Side-chain swaps in a minibinder for an anti-sigma factor antagonist

The target is an anti-sigma factor antagonist from Desulfatirhabdium butyrativorans, possibly one domain of the full protein, and the binder is a 94-residue minibinder. Every structure and binding effect here is predicted by computation, not measured in a laboratory.

Target sequence: MRIDTRKSDDLLIITPLDNRIDASIAPDFKGHMLNWIHEGNSRILLDLYHVEFIDSSGLSVLVSTLKALAGRGELMLCSICETVMNLFRLTRMDRIFKIYPSVEEALKVIKENHQKE

Starting design: QEEPEISAAILSEAFMRKFKYVFDAIIEALGDGMSIERIAEIYEEIFEAADEVAESSAEGSSSLAEILRRFADAVSDILKEHGIPFDAEDFISQ

Computed backbone of the complex, before any changes:
Amino acid sequence: MRIDTRKSDDLLIITPLDNRIDASIAPDFKGHMLNWIHEGNSRILLDLYHVEFIDSSGLSVLVSTLKALAGRGELMLCSICETVMNLFRLTRMDRIFKIYPSVEEALKVIKENHQKE
Amino acid sequence: QEEPEISAAILSEAFMRKFKYVFDAIIEALGDGMSIERIAEIYEEIFEAADEVAESSAEGSSSLAEILRRFADAVSDILKEHGIPFDAEDFISQ
């Protein structure tokens, strides 16, 4: 799979370039996510702007990443299209992930928290 | 009623709506103090079960009702193992 990354302070911003996260790429995606966590990235913003479809394999990668960061960091999601967001609402995954409308809105919240602390 | 594609059917909005009660029970456990790590583990197991049911249904001529029953049985076992109350017999009889 193709993935862009950039860092803003201690935040790793990950942007998958594929429009589908399914069984065909989920193992590769999981490998990348876990490797970045192993490298010491504990604050991750996953920008799903290009993603139009996720199946159960793709959702499994997201919850595996959340589990790997539990108690040691945080996973934030942004730019989720309506089709995928409806699936999140039905499965109640919207209640366990921090979700922002866009990367810009996510960075605004992160910057505000940094200034107050 | 509807004969959807096996893998797409499991994640379809209509199919997942039938299991909304399960997801509500999981989030209730979060509110009762279950850790995010355990919640994520439960979701992982549910998605694995969905893949297993979809794979085995592709091998045979399974009806939608039979697919729903097999997934409901797997989910009931998962929730029981993690201590989440769920009445599979009441749910399956829908």

The starting design lays two helices against the target. On its first helix, Leu11 rests on the target's Asp55 and Ser56, Glu13 and Met16 meet Leu90, and Phe23, Asp24 and Ile27 gather around Arg92. Its second helix runs from Ile36, against the target's Leu66 and Ile96, to Asp51, which hydrogen-bonds to Ser56. Between them, the binder's Tyr43 and Phe47 touch the target's Met93, and Glu44 pairs with Lys67. Each round makes one or more swaps in the parent sequence, meaning the best design so far.

Round 1. What does glutamate in place of Ala9, on the binder's first helix, do to binding? Result: It enhances predicted binding. Neither alanine nor glutamate makes steady contact with the target, so the contacts do not explain the gain. Glu9 is carried forward in the parent sequence.

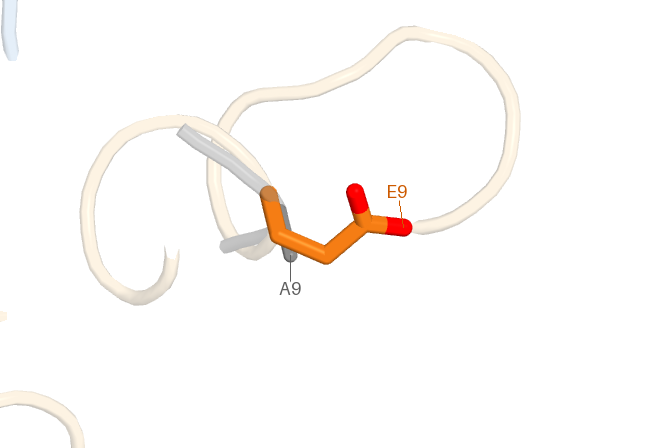
Glutamate in place of Ala9, with no target residue near enough to draw; close-ups show the old side chain in gray, the new one in orange and target residues in blue. Here and below, any dashes link polar atoms that lie close in one sampled model; the text counts only contacts that most of the models share.

Round 2. How does predicted affinity change with glutamine in place of Leu11, also on the first helix? Result: Predicted affinity falls. Leucine lies against the target's Asp55 and Ser56, whereas glutamine finds no lasting partner. The more polar side chain probably favors water over this surface. Leu11 stays.

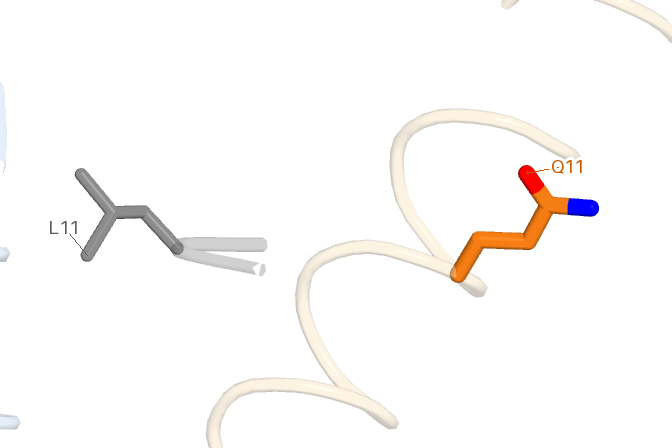
Glutamine in place of Leu11, with the old binder laid onto the new pose and no target residue near enough to draw.

Round 3. Would tyrosine in place of Phe23, farther along that helix, tighten or loosen the grip? Result: Loosen it, the prediction says. Phenylalanine touches the target's Thr91 and Arg92, while tyrosine touches Arg92 and Arg95. The binder shifts, gaining hydrogen bonds from its Ser12 to the target's Ser56 but losing the contacts of Leu11 and Glu13. The added hydroxyl may be awkward to accommodate here, and Phe23 is kept.

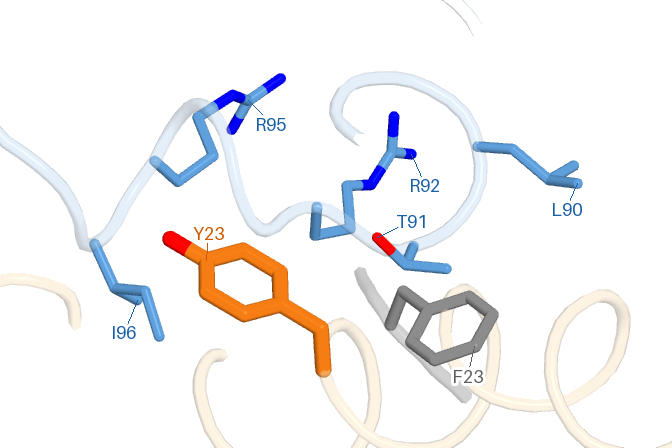
Tyrosine in place of Phe23, with the target's Leu90, Thr91, Arg92, Arg95 and Ile96.

Round 4. With valine in place of Ile39, on the second helix, does the binder hold more tightly or more loosely than the parent sequence? Result: Neither; it is predicted to bind about as well. Valine is one carbon smaller and only grazes the target's Ile96, which isoleucine sits against. The binder's Asp51 meanwhile picks up the target's Ser57. Close packing at position 39 seems to matter little, and the parent sequence is unchanged.

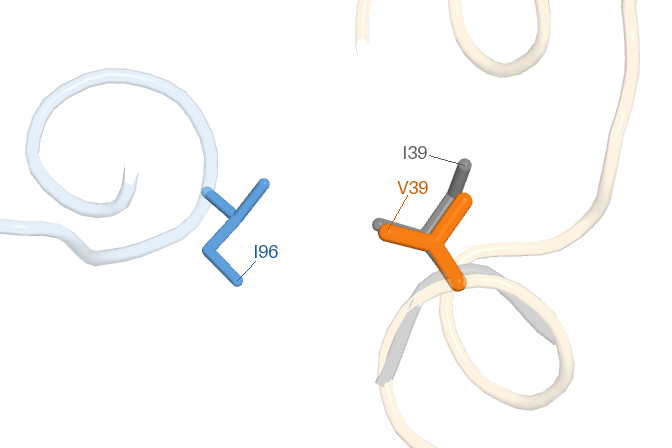
Valine in place of Ile39, beside the target's Ile96.

Round 5. What do phenylalanine in place of Tyr43 and threonine in place of Val53, both on the second helix, do to binding? Result: They enhance predicted binding. Tyrosine touches the target's Val63, Thr91, Met93 and Ile96 and hydrogen-bonds to the Thr91 backbone. Phenylalanine keeps only Met93, and position 53 has no steady contact before or after. The binder resettles, however: Leu11 and Glu13 let go, and Met16 now lies against the target's Ser56, Leu87 and Thr91. That new seating may be the benefit, though this round cannot divide the credit between the swaps. Both enter the parent sequence.

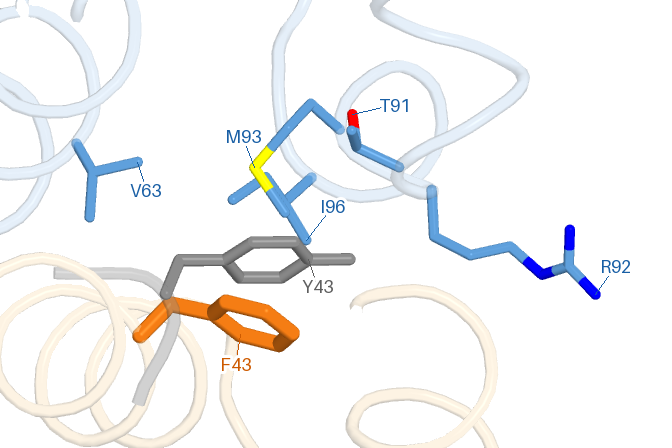
Phenylalanine in place of Tyr43, with the target's Val63, Thr91, Arg92, Met93 and Ile96.

Round 6. What happens to predicted affinity with aspartate in place of Gly31, in a binder loop, and leucine in place of Ala40, on the second helix? Result: Predicted affinity falls. Asp31 forms a salt bridge with the target's Arg95, where glycine had no steady contact, and Leu40 adds Val63 to alanine's partners, Leu66 and Lys67. But the pose moves, and the binder's Met16 leaves Leu87 and Thr91. The new contacts apparently do not repay that disturbance. Neither swap is kept.

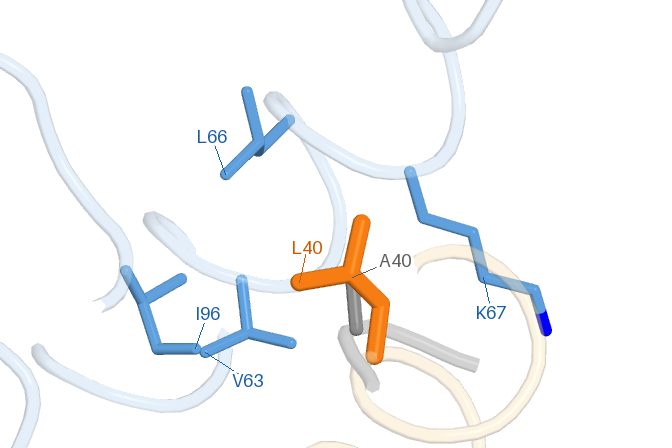
Leucine in place of Ala40, with the target's Val63, Leu66, Lys67 and Ile96.

Round 7. Would glutamate in place of Lys20, together with threonine in place of Glu44, tighten or loosen the grip? Result: Loosen it greatly, by prediction. In the parent sequence, Lys20 lies along the target's Arg92, and Glu44 makes a hydrogen bond to Ser64 and a salt bridge to Lys67. The variant cannot be placed on the target with confidence, so its contacts are unknown. Short, uncharged threonine cannot replace that salt bridge, but either swap could be responsible. Both are dropped.

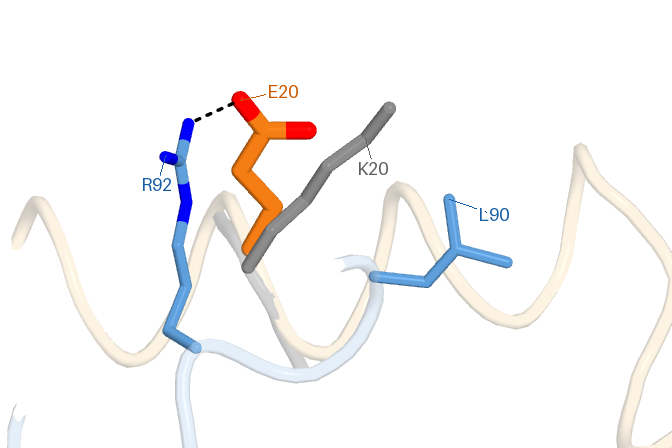
Glutamate in place of Lys20, with the target's Leu90 and Arg92.

Round 8. Is binding tighter or looser than in the parent sequence with phenylalanine in place of Met16 and leucine in place of Ala40? Result: Looser, in the model. Phe16 keeps methionine's partners on the target, Ser56, Leu87 and Thr91, and adds Leu59, while Leu40 again reaches Val63. Elsewhere the binder's Phe19 comes off Thr91 and Lys20 comes off Arg92. The bulkier side chains may gain their contacts at the expense of the fit nearby. The parent sequence stands.

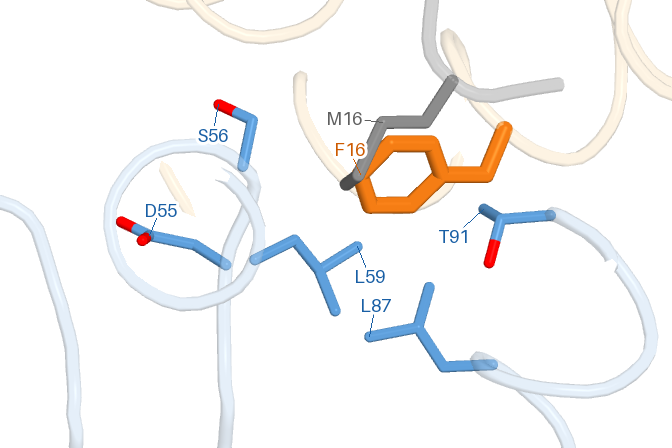
Phenylalanine in place of Met16, with the target's Asp55, Ser56, Leu59, Leu87 and Thr91.

Round 9. What does phenylalanine in place of Met16 do by itself? Result: It severely impairs predicted binding. The ring holds the target's Leu87 and Thr91, adds Leu59, and trades Ser56 for Asp55. The binder's Ala40 loses Leu66, and its Lys20 sits close to Arg92, positive charge against positive charge. Flexible methionine plausibly molds to this patch in a way that a rigid ring cannot. Met16 remains.

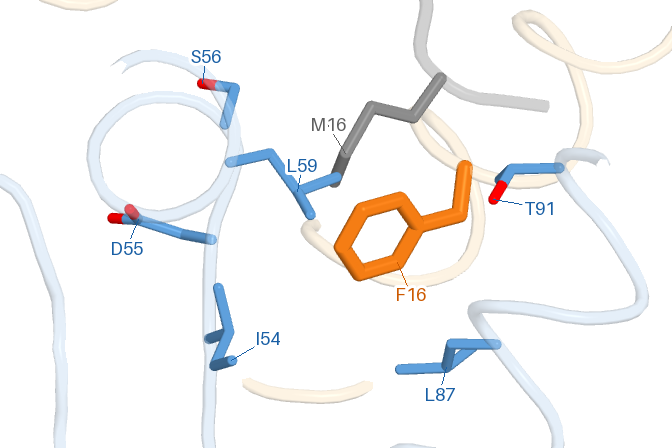
Phenylalanine in place of Met16, with the target's Ile54, Asp55, Ser56, Leu59, Leu87 and Thr91.

Round 10. How does predicted affinity respond to phenylalanine in place of Met16 combined with serine in place of Lys20? Result: Predicted affinity falls steeply. Phe16 touches the target's Ser56, Leu59, Leu87 and Thr91, while little Ser20 merely brushes Leu90 and Arg92. The binder's Glu9 gains a salt bridge to the target's Arg20, but Ala40 again loses Leu66. Removing lysine's charge brings no rescue, which suggests that repulsion from Arg92 is not the whole trouble with Phe16. Both swaps are discarded.

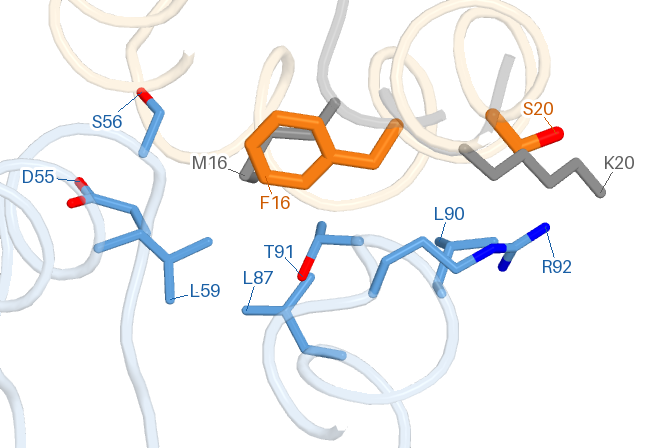
Phenylalanine in place of Met16 and serine in place of Lys20, with target residues including Ser56, Leu59, Leu87, Thr91 and Arg92.

Round 11. Would methionine in place of Phe43 tighten or loosen the grip? Result: It is expected to loosen it a great deal. Both side chains lean on the target's Met93, so the direct contact does not explain the drop, although the binder's Lys20 again has its charge near Arg92. Perhaps a flat, rigid ring braces this part of the interface better than a flexible chain. Phe43 is retained.

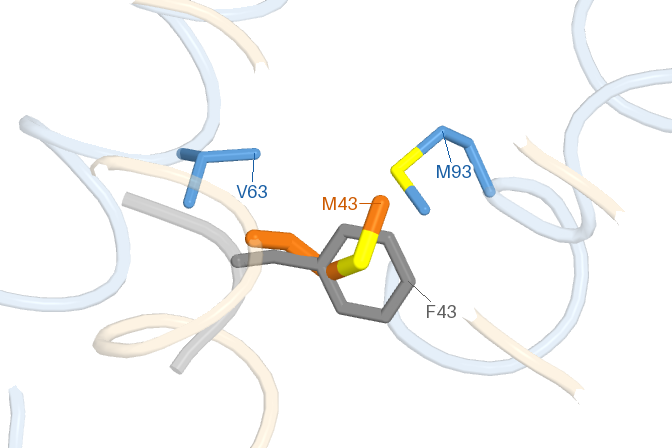
Methionine in place of Phe43, with the target's Val63 and Met93.

Round 12. With arginine in place of Asp51, on the second helix, does the binder hold more tightly or more loosely than the parent sequence? Result: Far more loosely, as computed. Asp51 has no steady target contact in the parent sequence, and arginine only skims the target's Ser57. Yet the binder moves, with Phe19 leaving Thr91 and both Lys20 and Phe23 leaving Arg92. The added length or reversed charge may unsettle the pose, but the local contacts give no clear cause. Asp51 stays.

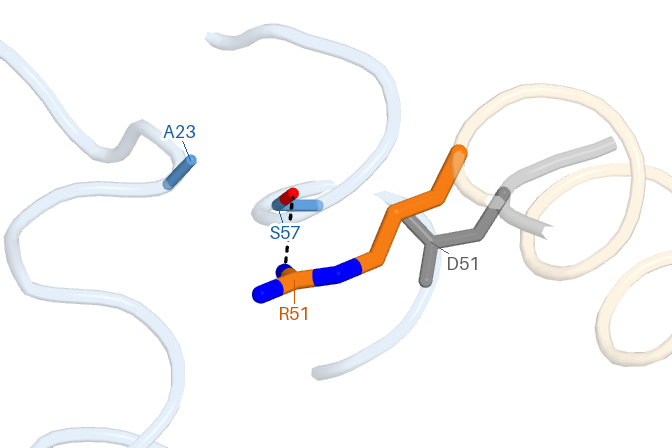
Arginine in place of Asp51, with the target's Ala23 and Ser57.

Round 13. What does leucine in place of Ala40 do on its own? Result: It impairs predicted binding. Leucine once more adds the target's Val63 to Leu66 and Lys67, but the pose changes: the binder's Met16 loses Ser56 and Leu87, and Phe19 loses Thr91. Every variant with Leu40 so far trails the parent sequence, suggesting that small alanine lets the helix sit where it fits best. Ala40 is kept.

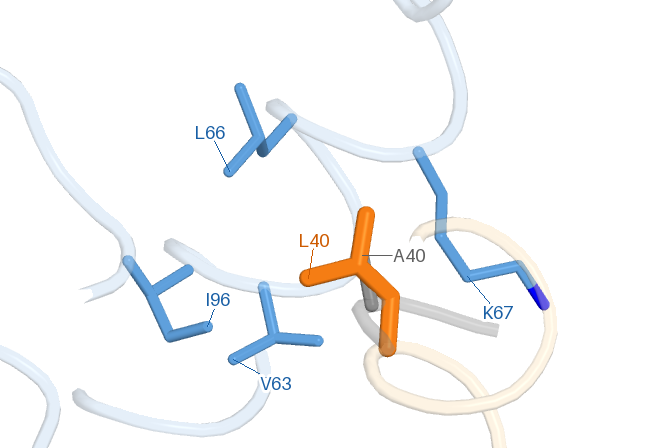
Leucine in place of Ala40, next to the target's Val63, Leu66, Lys67 and Ile96.

Round 14. Where does predicted affinity go with phenylalanine in place of Met16 and leucine in place of Glu44? Result: Predicted affinity falls. Phe16 touches the same target residues as methionine. Leu44 rests on the target's Ser60, Val63 and Ser64, but cannot make glutamate's hydrogen bond or salt bridge, and the binder shifts. The loss is smaller than with Phe16 alone, a reminder that the effects of swaps need not simply add. Neither is carried forward.

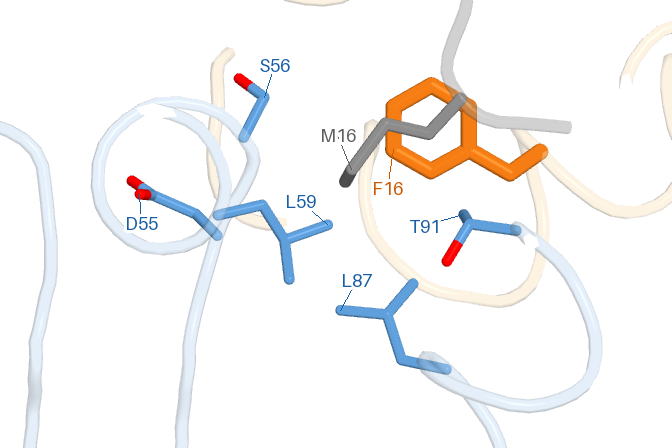
Phenylalanine in place of Met16, shown with the target's Asp55, Ser56, Leu59, Leu87 and Thr91.

Round 15. Would phenylalanine in place of Glu44 tighten or loosen the grip? Result: Loosen it sharply, according to the prediction. The ring lies on the target's Ser60 and Ser64, giving up the hydrogen bond to Ser64 and the salt bridge to Lys67. The binder's Glu41 pairs with Lys67 instead, without making good the loss. This polar spot appears to prefer a charged, hydrogen-bonding partner, in keeping with the threonine and leucine variants. Glu44 remains.

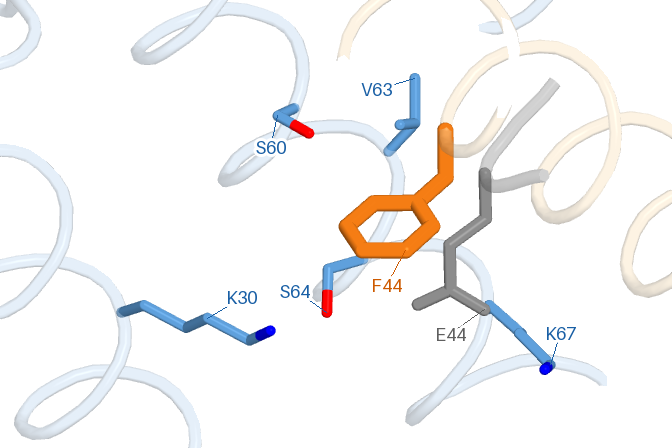
Phenylalanine in place of Glu44, with the target's Lys30, Ser60, Val63, Ser64 and Lys67.

Round 16. Does tyrosine in place of Phe43 make binding tighter or looser than in the parent sequence? Result: Much looser, in the model. Tyrosine regains the target's Val63, Thr91 and Ile96, along with the hydrogen bond to the Thr91 backbone. But the binder shifts, and its Met16 leaves Ser56, Leu87 and Thr91 for Leu90, undoing the seating reached in round 5. Since Thr53 is still present, this round isolates the advantage of phenylalanine. The hydroxyl seems to hold the binder in a less favorable pose, and Phe43 stays.

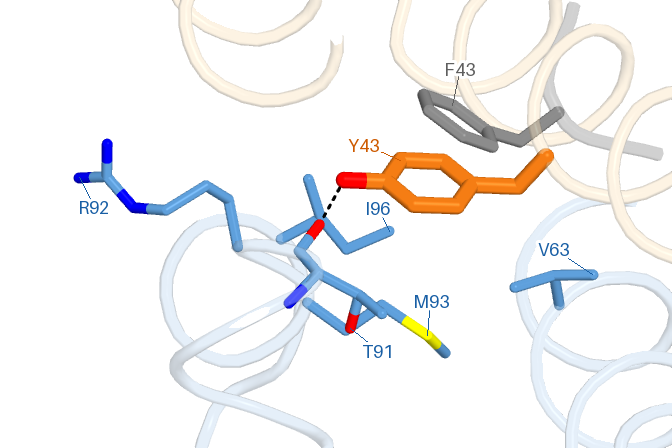
Tyrosine in place of Phe43, with the target's Val63, Thr91, Arg92, Met93 and Ile96.

The best design overall comes from round 5. It carries glutamate in place of Ala9, phenylalanine in place of Tyr43 and threonine in place of Val53. It is predicted to bind far better than the starting design, and its interface is modelled with confidence.

Final design: QEEPEISAEILSEAFMRKFKYVFDAIIEALGDGMSIERIAEIFEEIFEAADETAESSAEGSSSLAEILRRFADAVSDILKEHGIPFDAEDFISQ

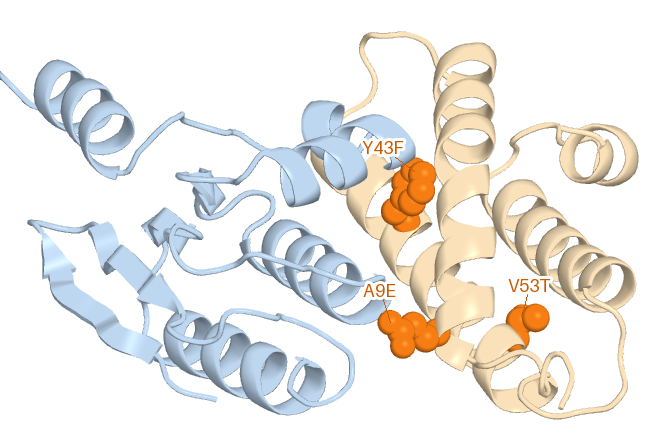
The whole final complex, with the target in pale blue, the binder in pale orange and the side chains that differ from the start as orange spheres.

What does this target want from a binder? The predictions favor nonpolar side chains of the appropriate size and shape across its helical face. These include a flexible methionine at binder position 16 against the target's Ser56, Leu87 and Thr91, and phenylalanine at 43 against Met93. They also include phenylalanine at 23 beside Arg92, Arg95 and Ile96, and a small alanine at 40 by Leu66 and Lys67. The binder's Phe19, Ile36 and Phe47 extend this packing, though no round tests them.

For the target's polar residues, the predictions favor glutamate at binder position 44, facing Ser64 and Lys67. The untested Asp24 supplies a salt bridge to Arg92. Glu9 and Asp51 are also favored over the alternatives seen, for reasons the contacts leave unclear, while the separate worth of Thr53 is unknown.

The predictions argue against a hydroxyl on the rings at 23 and 43, methionine at 43, a ring at 16, leucine at 40, a nonpolar side chain at 44 and arginine at 51. Several of these add local contacts and still fare worse, so a swap here is best judged by how the whole binder sits afterward.